Mutating a minibinder against a bacterial SpoVT-AbrB domain protein

The target is a bacterial SpoVT-AbrB domain-containing protein.

Target sequence: MSNIVVTSTGFRKFHAEINEGDNKDRRYDVTVPEELIRELKLTEDDLAKVVHQSFTFLLEREPTSSIMPQFSLDVISRYFPDYMETLRKRI

Starting binder sequence: MPEDPEIERILRLLERLGRRRRPSEELRERLVELFAPDEEYWPVVLLASRIADGEIEARYERELRAALRRVRRERPELIAEAVRILEEFLSQ

Predicted complex (target, then binder):
Amino acid sequence: MSNIVVTSTGFRKFHAEINEGDNKDRRYDVTVPEELIRELKLTEDDLAKVVHQSFTFLLEREPTSSIMPQFSLDVISRYFPDYMETLRKRI
Amino acid sequence: MPEDPEIERILRLLERLGRRRRPSEELRERLVELFAPDEEYWPVVLLASRIADGEIEARYERELRAALRRVRRERPELIAEAVRILEEFLSQ
């Protein structure tokens, strides 16, 4: 079971650290784009949860070694067409 | 229309890796490192990793060709480097 820790690093920017119990550093920097905030009708207080759920979504489908270290969350929807709908159900 | 020889070489190298049935976290990390400056290239990493892990399906190869054509247009040097990385892992 993966442990995902999300920390704000600036305006709509977050750091995620993923621990899978194997002592490897898995660190990611992401941005939550305005379009995603508008589509999901999020407040600034919602964004850390959205980042956490986005990594949960990715880890259900990909190993951590395939996740890019820096990206905007909207990139996820380009490869995973069910991302936005899945987020709507979980947040 | 004939496809770019380097793109077809990437696909052939990935298929050879996939037939080994030896998934490689190191290969995935190298591909992420190569393409990471441009988040738009993430599909290349995801599709290549699936094929190299043994998921050899026509739809993945078709989608990977499309993603690599974009790389060829925008950052052709990455295509050559991807070939070198894949050859390195096959030689192991």

All structures and effects on binding described here are computed predictions, not measurements.

1. With P37E/R84A in place, the binder is predicted to bind more tightly than the starting design. Neither position makes steady contact with the target, before or after. Elsewhere, binder V32 gains a contact with target M68, so the benefit may be indirect. Both mutations are carried forward.

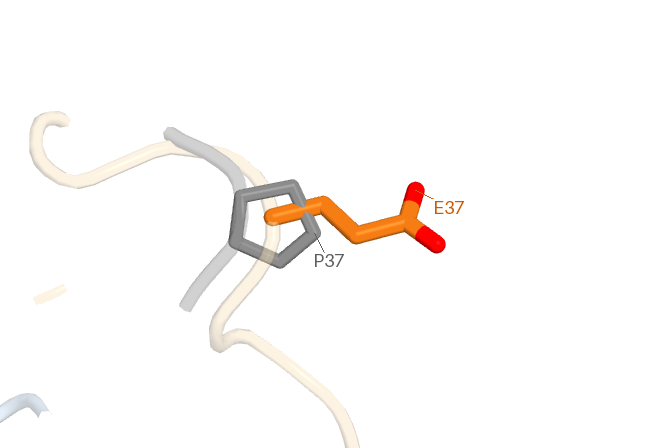
P37E, with no target residue near enough to draw; close-ups show old side chains in gray, new ones in orange and target residues in blue. Each close-up shows one of several predicted models, with close polar atoms joined by dashes; a bond that most other predictions lack is treated as absent in the text.

2. In the event of R28F/E29W, predicted affinity falls far below that of the best design so far. In binder helix 2, R28 lies against target P63 and S65 and hydrogen-bonds to S65, while E29 touches S65 and pairs with target K24. The variant cannot be placed reliably on the target, perhaps because aromatic rings cannot reproduce these polar interactions. It is set aside.

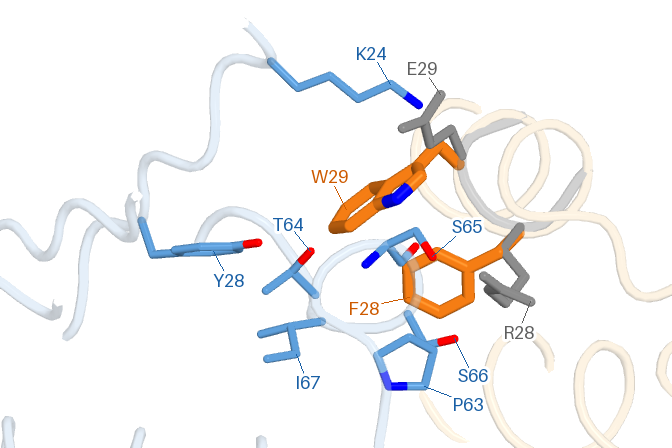
R28F/E29W laid onto the earlier design's pose, near target K24, P63, S65 and S66.

3. For the R28Q/W42M variant, predicted affinity declines, and no dependable binding arrangement emerges. W42, in binder helix 3, nestles among target L58, I67, M68, F71 and V75 and hydrogen-bonds to the S66 backbone. Methionine has neither the broad ring nor its hydrogen-bond donor, although losing R28 may also contribute. Neither mutation is kept.

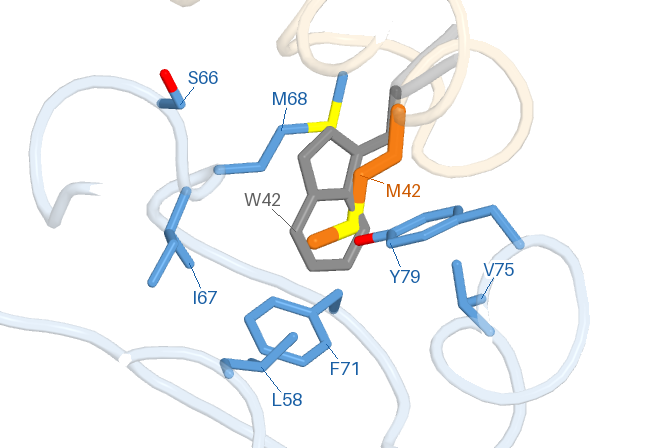
W42M among target L58, S66, I67, M68, F71, V75 and Y79.

4. Engagement of the target by the E25H/L46R variant is predicted to wane sharply, and its placement is uncertain. Binder E25, in helix 2, forms salt bridges with target K24 and R26, which histidine is poorly suited to replace. Binder L46, in helix 3, rests against target E62 and F80, where arginine may be too long or too polar despite the nearby acid. The pair is dropped.

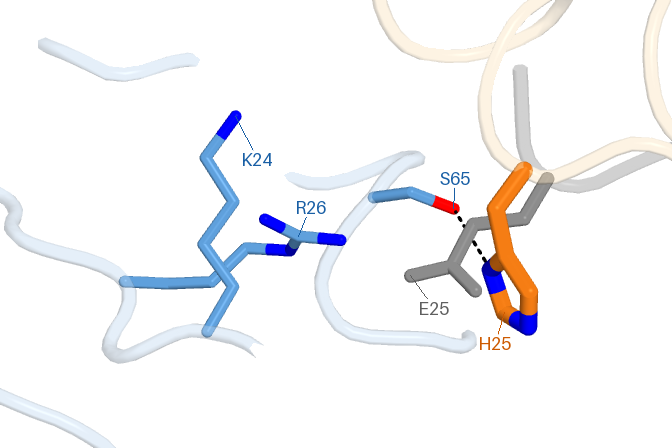
E25H beside target K24, R26 and S65.

5. Given R28W/P43V, the binder is expected to hold the target more loosely. Binder W28 touches target S65 and S66 but lacks arginine's P63 contact and S65 hydrogen bond. V43, in helix 3, meets target Y79 as proline does. Other contacts shift: binder E29 gains a salt bridge to target R26, while binder E25, V32 and A36 lose their links to target K24, M68 and P69, respectively. The best design so far stands.

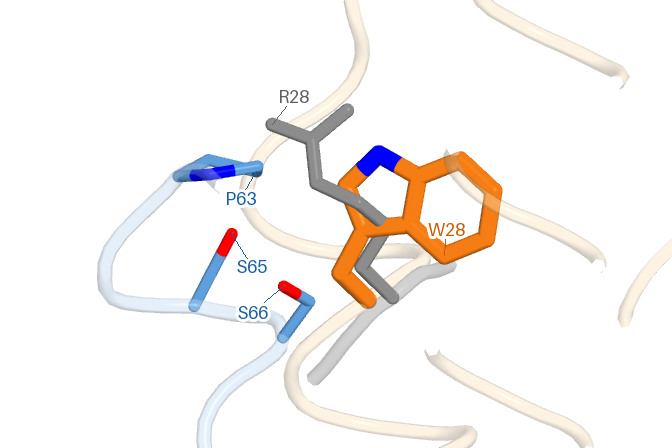
R28W beside target P63, S65 and S66.

6. With D38N/P43G, affinity for the target will probably increase greatly. Binder loop residue 38 only grazes target M68 in either form. At position 43, proline's contact with target Y79 gives way to a hydrogen bond from the glycine backbone. The binder's E40 backbone also bonds to Y79, and binder E29 pairs with target R26. Removing the proline ring plausibly lets Y79 reach the main chain, though the two mutations are not tested separately. Both are carried forward.

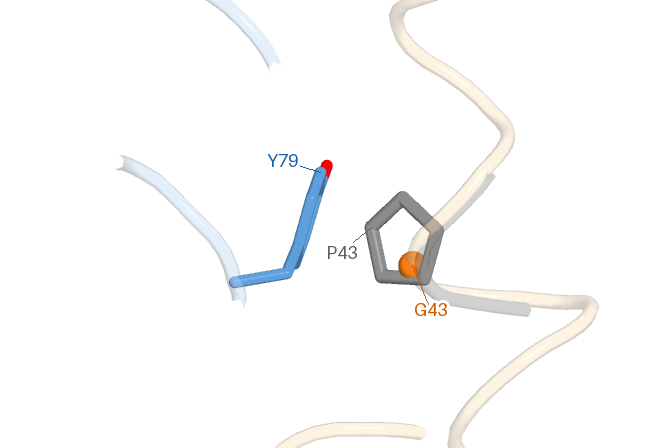
P43G beside target Y79.

7. For the E25I/R50Q variant, computed affinity declines steeply, and the complex cannot be modelled with confidence. Binder E25 pairs with target K24 and R26, and R50, in binder helix 3, pairs with target E62. Both replacements are neutral, so lost charge complementarity is a likely cause. The variant is discarded.

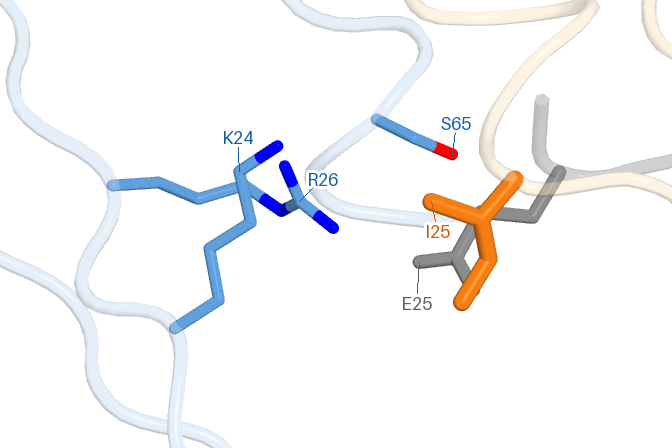
E25I beside target K24, R26 and S65.

8. Predicted engagement by the E25W/R28K variant weakens. Binder W25 merely brushes target R26 and S65, and glutamate's salt bridges are gone. Binder K28 still touches S65 but loses the hydrogen bond and the contact with target P63, suggesting that positive charge alone does not replace arginine's flat guanidinium group. Neither mutation is retained.

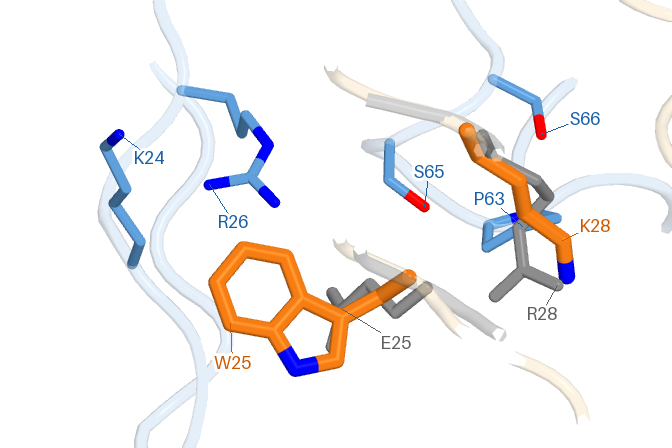
E25W/R28K near target K24, R26, P63, S65 and S66.

9. Once E25Q/A36L/E39F/L46I is introduced, the binder is predicted to bind far more loosely, with no trustworthy position on the target. Binder A36 sits in a loop against target P69. Binder E39, in helix 3, lies along target F71 and V75 and hydrogen-bonds to the S72 backbone, which a phenylalanine side chain cannot do. The variant also neutralizes E25 and reshapes L46, so no single cause can be assigned. It is set aside.

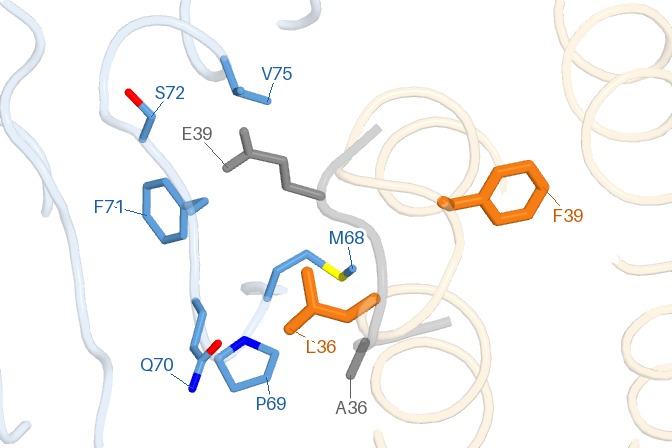
E39F and A36L laid onto the earlier design's pose, near target P69, F71, S72 and V75.

10. In the event of R22K/A58S, affinity will probably stay about the same. Binder residue 22, in a loop, and residue 58, in helix 4, have no lasting target contact in either design, which fits a neutral result for such conservative changes. The best design so far is unchanged.

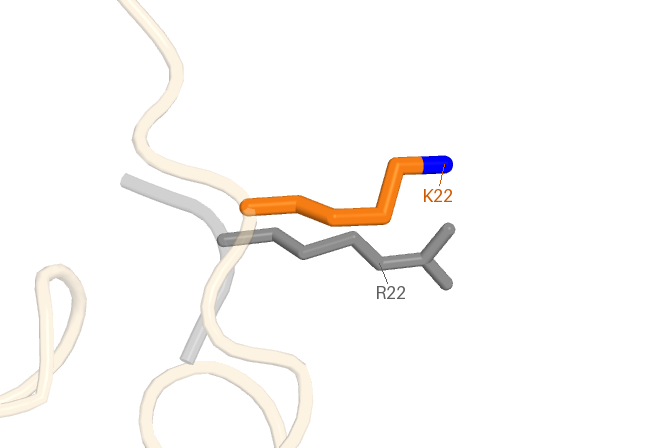
R22K, with no target residue near enough to draw.

11. For the V45S/R50N variant, modelled affinity drops markedly, and its docking is unreliable. V45, in binder helix 3, only skims target S66 and M68, whereas binder R50 forms a salt bridge with target E62. Asparagine is short and uncharged, so the result is consistent with trial 7 in suggesting that this bridge matters, although V45S may share responsibility. Both are dropped.

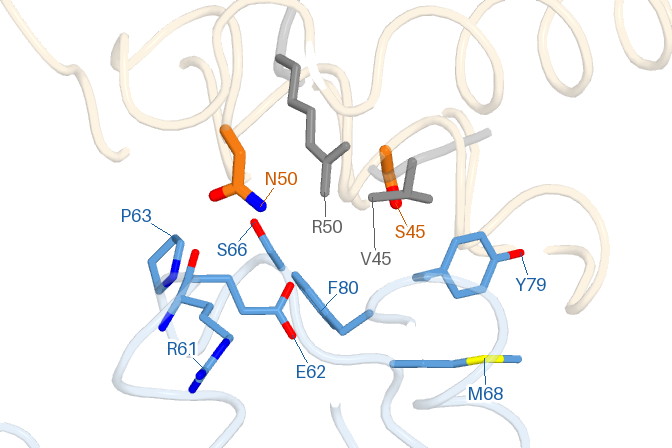
V45S/R50N near target E62, S66 and M68.

12. Engagement by the V32M/L46V/A80E/V83I variant is predicted to fade substantially. In binder helix 2, M32 extends valine's contacts with target S66 and M68 to I67 and P69. However, binder V46 loses leucine's hold on target E62, Y79 and F80, and the G43 backbone bond to Y79 disappears. Binder positions 80 and 83, in helix 5, stay off the interface. The losses around Y79 seem to outweigh methionine's extra reach, and the variant is not kept.

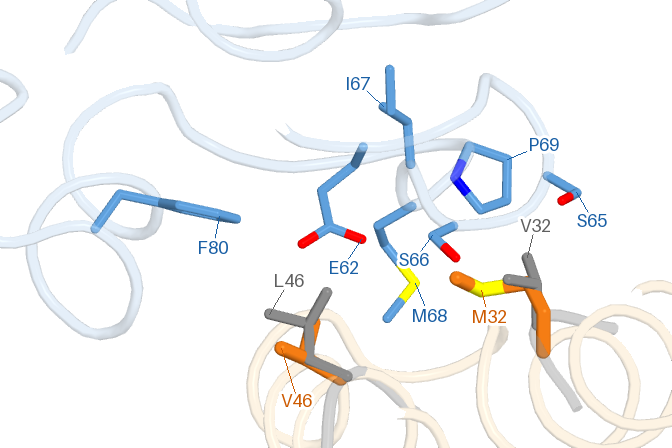
V32M/L46V near target E62, S66, I67, M68, P69 and F80.

13. With A36L/E40D in place, the binder is expected to bind much more loosely. Binder L36 still touches target P69. Binder D40, in helix 3, preserves glutamate's salt bridge to target R78 and backbone bond to target Y79. These unchanged contacts do not explain the loss. The best design so far stands.

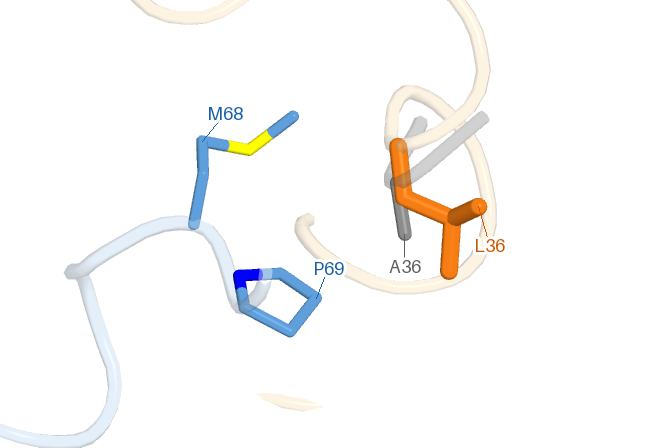
A36L beside target M68 and P69.

14. Following A36L/E39D, affinity will probably decrease greatly, and the binding arrangement is in doubt. Aspartate may be too short to span target F71 and V75 and reach the S72 backbone as binder E39 does. Alternatively, leucine may crowd the loop beside target P69: every variant containing A36L fares much worse, though it never appears alone. The pair is discarded.

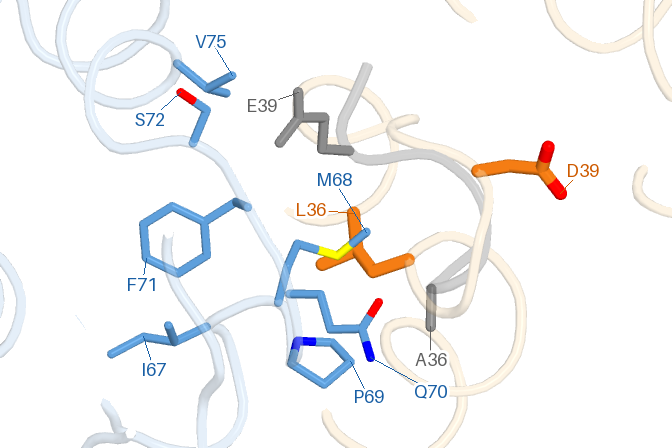
A36L/E39D laid onto the earlier design's pose, near target P69, F71, S72 and V75.

15. For the L14A/L47N/E55R/F89M variant, predicted affinity improves. Binder loop residue 55, without a steady target contact as glutamate, forms a salt bridge with target E62 as arginine. Binder positions 14, 47 and 89 remain off the interface, and binder W42 loses contact with target F71. The added positive charge beside E62 is the most direct explanation, though it is not isolated. All four mutations are carried forward.

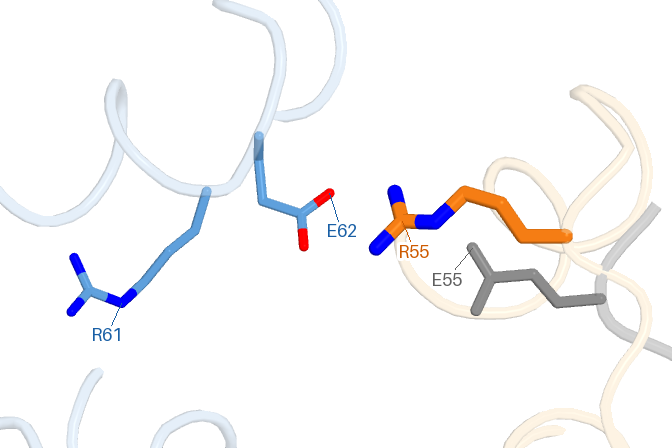
E55R beside target R61 and E62.

16. Engagement by the R28V/F35L/V45L/L46F variant is predicted to wane severely, leaving its placement unresolved. Valine cannot supply binder R28's hydrogen bond to target S65, and phenylalanine may fit poorly where binder L46 meets target E62, Y79 and F80. Binder F35 lightly touches target M68, and V45 rests on target S66, so changes there could contribute too. The variant is not kept.

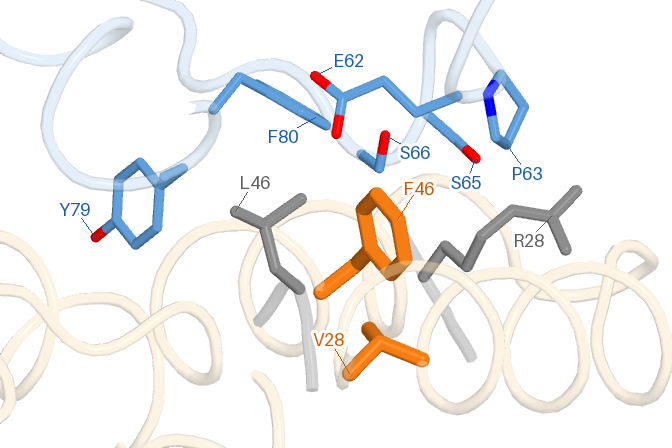
R28V and L46F near target E62, P63, S65, Y79 and F80.

The best design overall comes from trial 15. It carries L14A/P37E/D38N/P43G/L47N/E55R/R84A/F89M and is predicted to bind far more tightly than the starting design, with a confidently modelled interface.

Final binder sequence: MPEDPEIERILRLAERLGRRRRPSEELRERLVELFAENEEYWGVVLNASRIADGRIEARYERELRAALRRVRRERPELIAEAVAILEEMLSQ

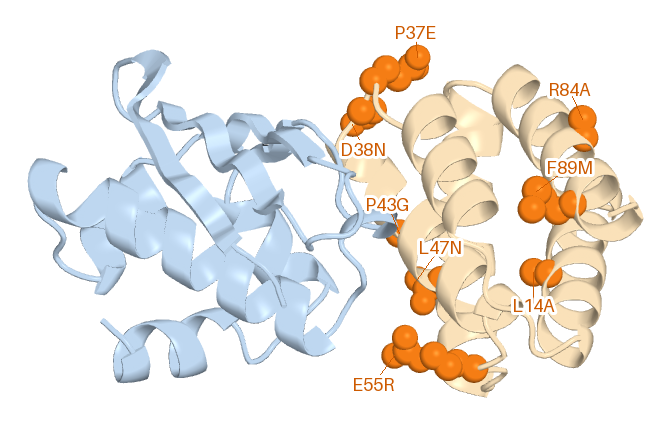
The whole final complex, with the target in pale blue, the binder in pale orange and side chains that differ from the start as orange spheres.

Because the mutations come in groups, preferences at single positions are inferences. The predictions favor a nonpolar core on binder helix 3, with tryptophan at 42 against target L58, I67, M68, V75 and Y79, and leucine at 46 against target E62, Y79 and F80. Glycine at 43 suits backbone hydrogen bonding to Y79. Binder V32 and a small A36 cover the target loop from S66 to P69.

Around this core, the predictions favor matched polar partners: binder glutamates at 25 and 29 facing target K24 and R26, arginine at 28 for target P63 and S65, glutamate at 39 for the target S72 backbone, glutamate at 40 for target R78, and arginines at 50 and 55 for target E62. They disfavor variants that neutralize these charges, shorten E39 or E40, enlarge A36, or replace R28, W42 or L46, even with chemically similar residues.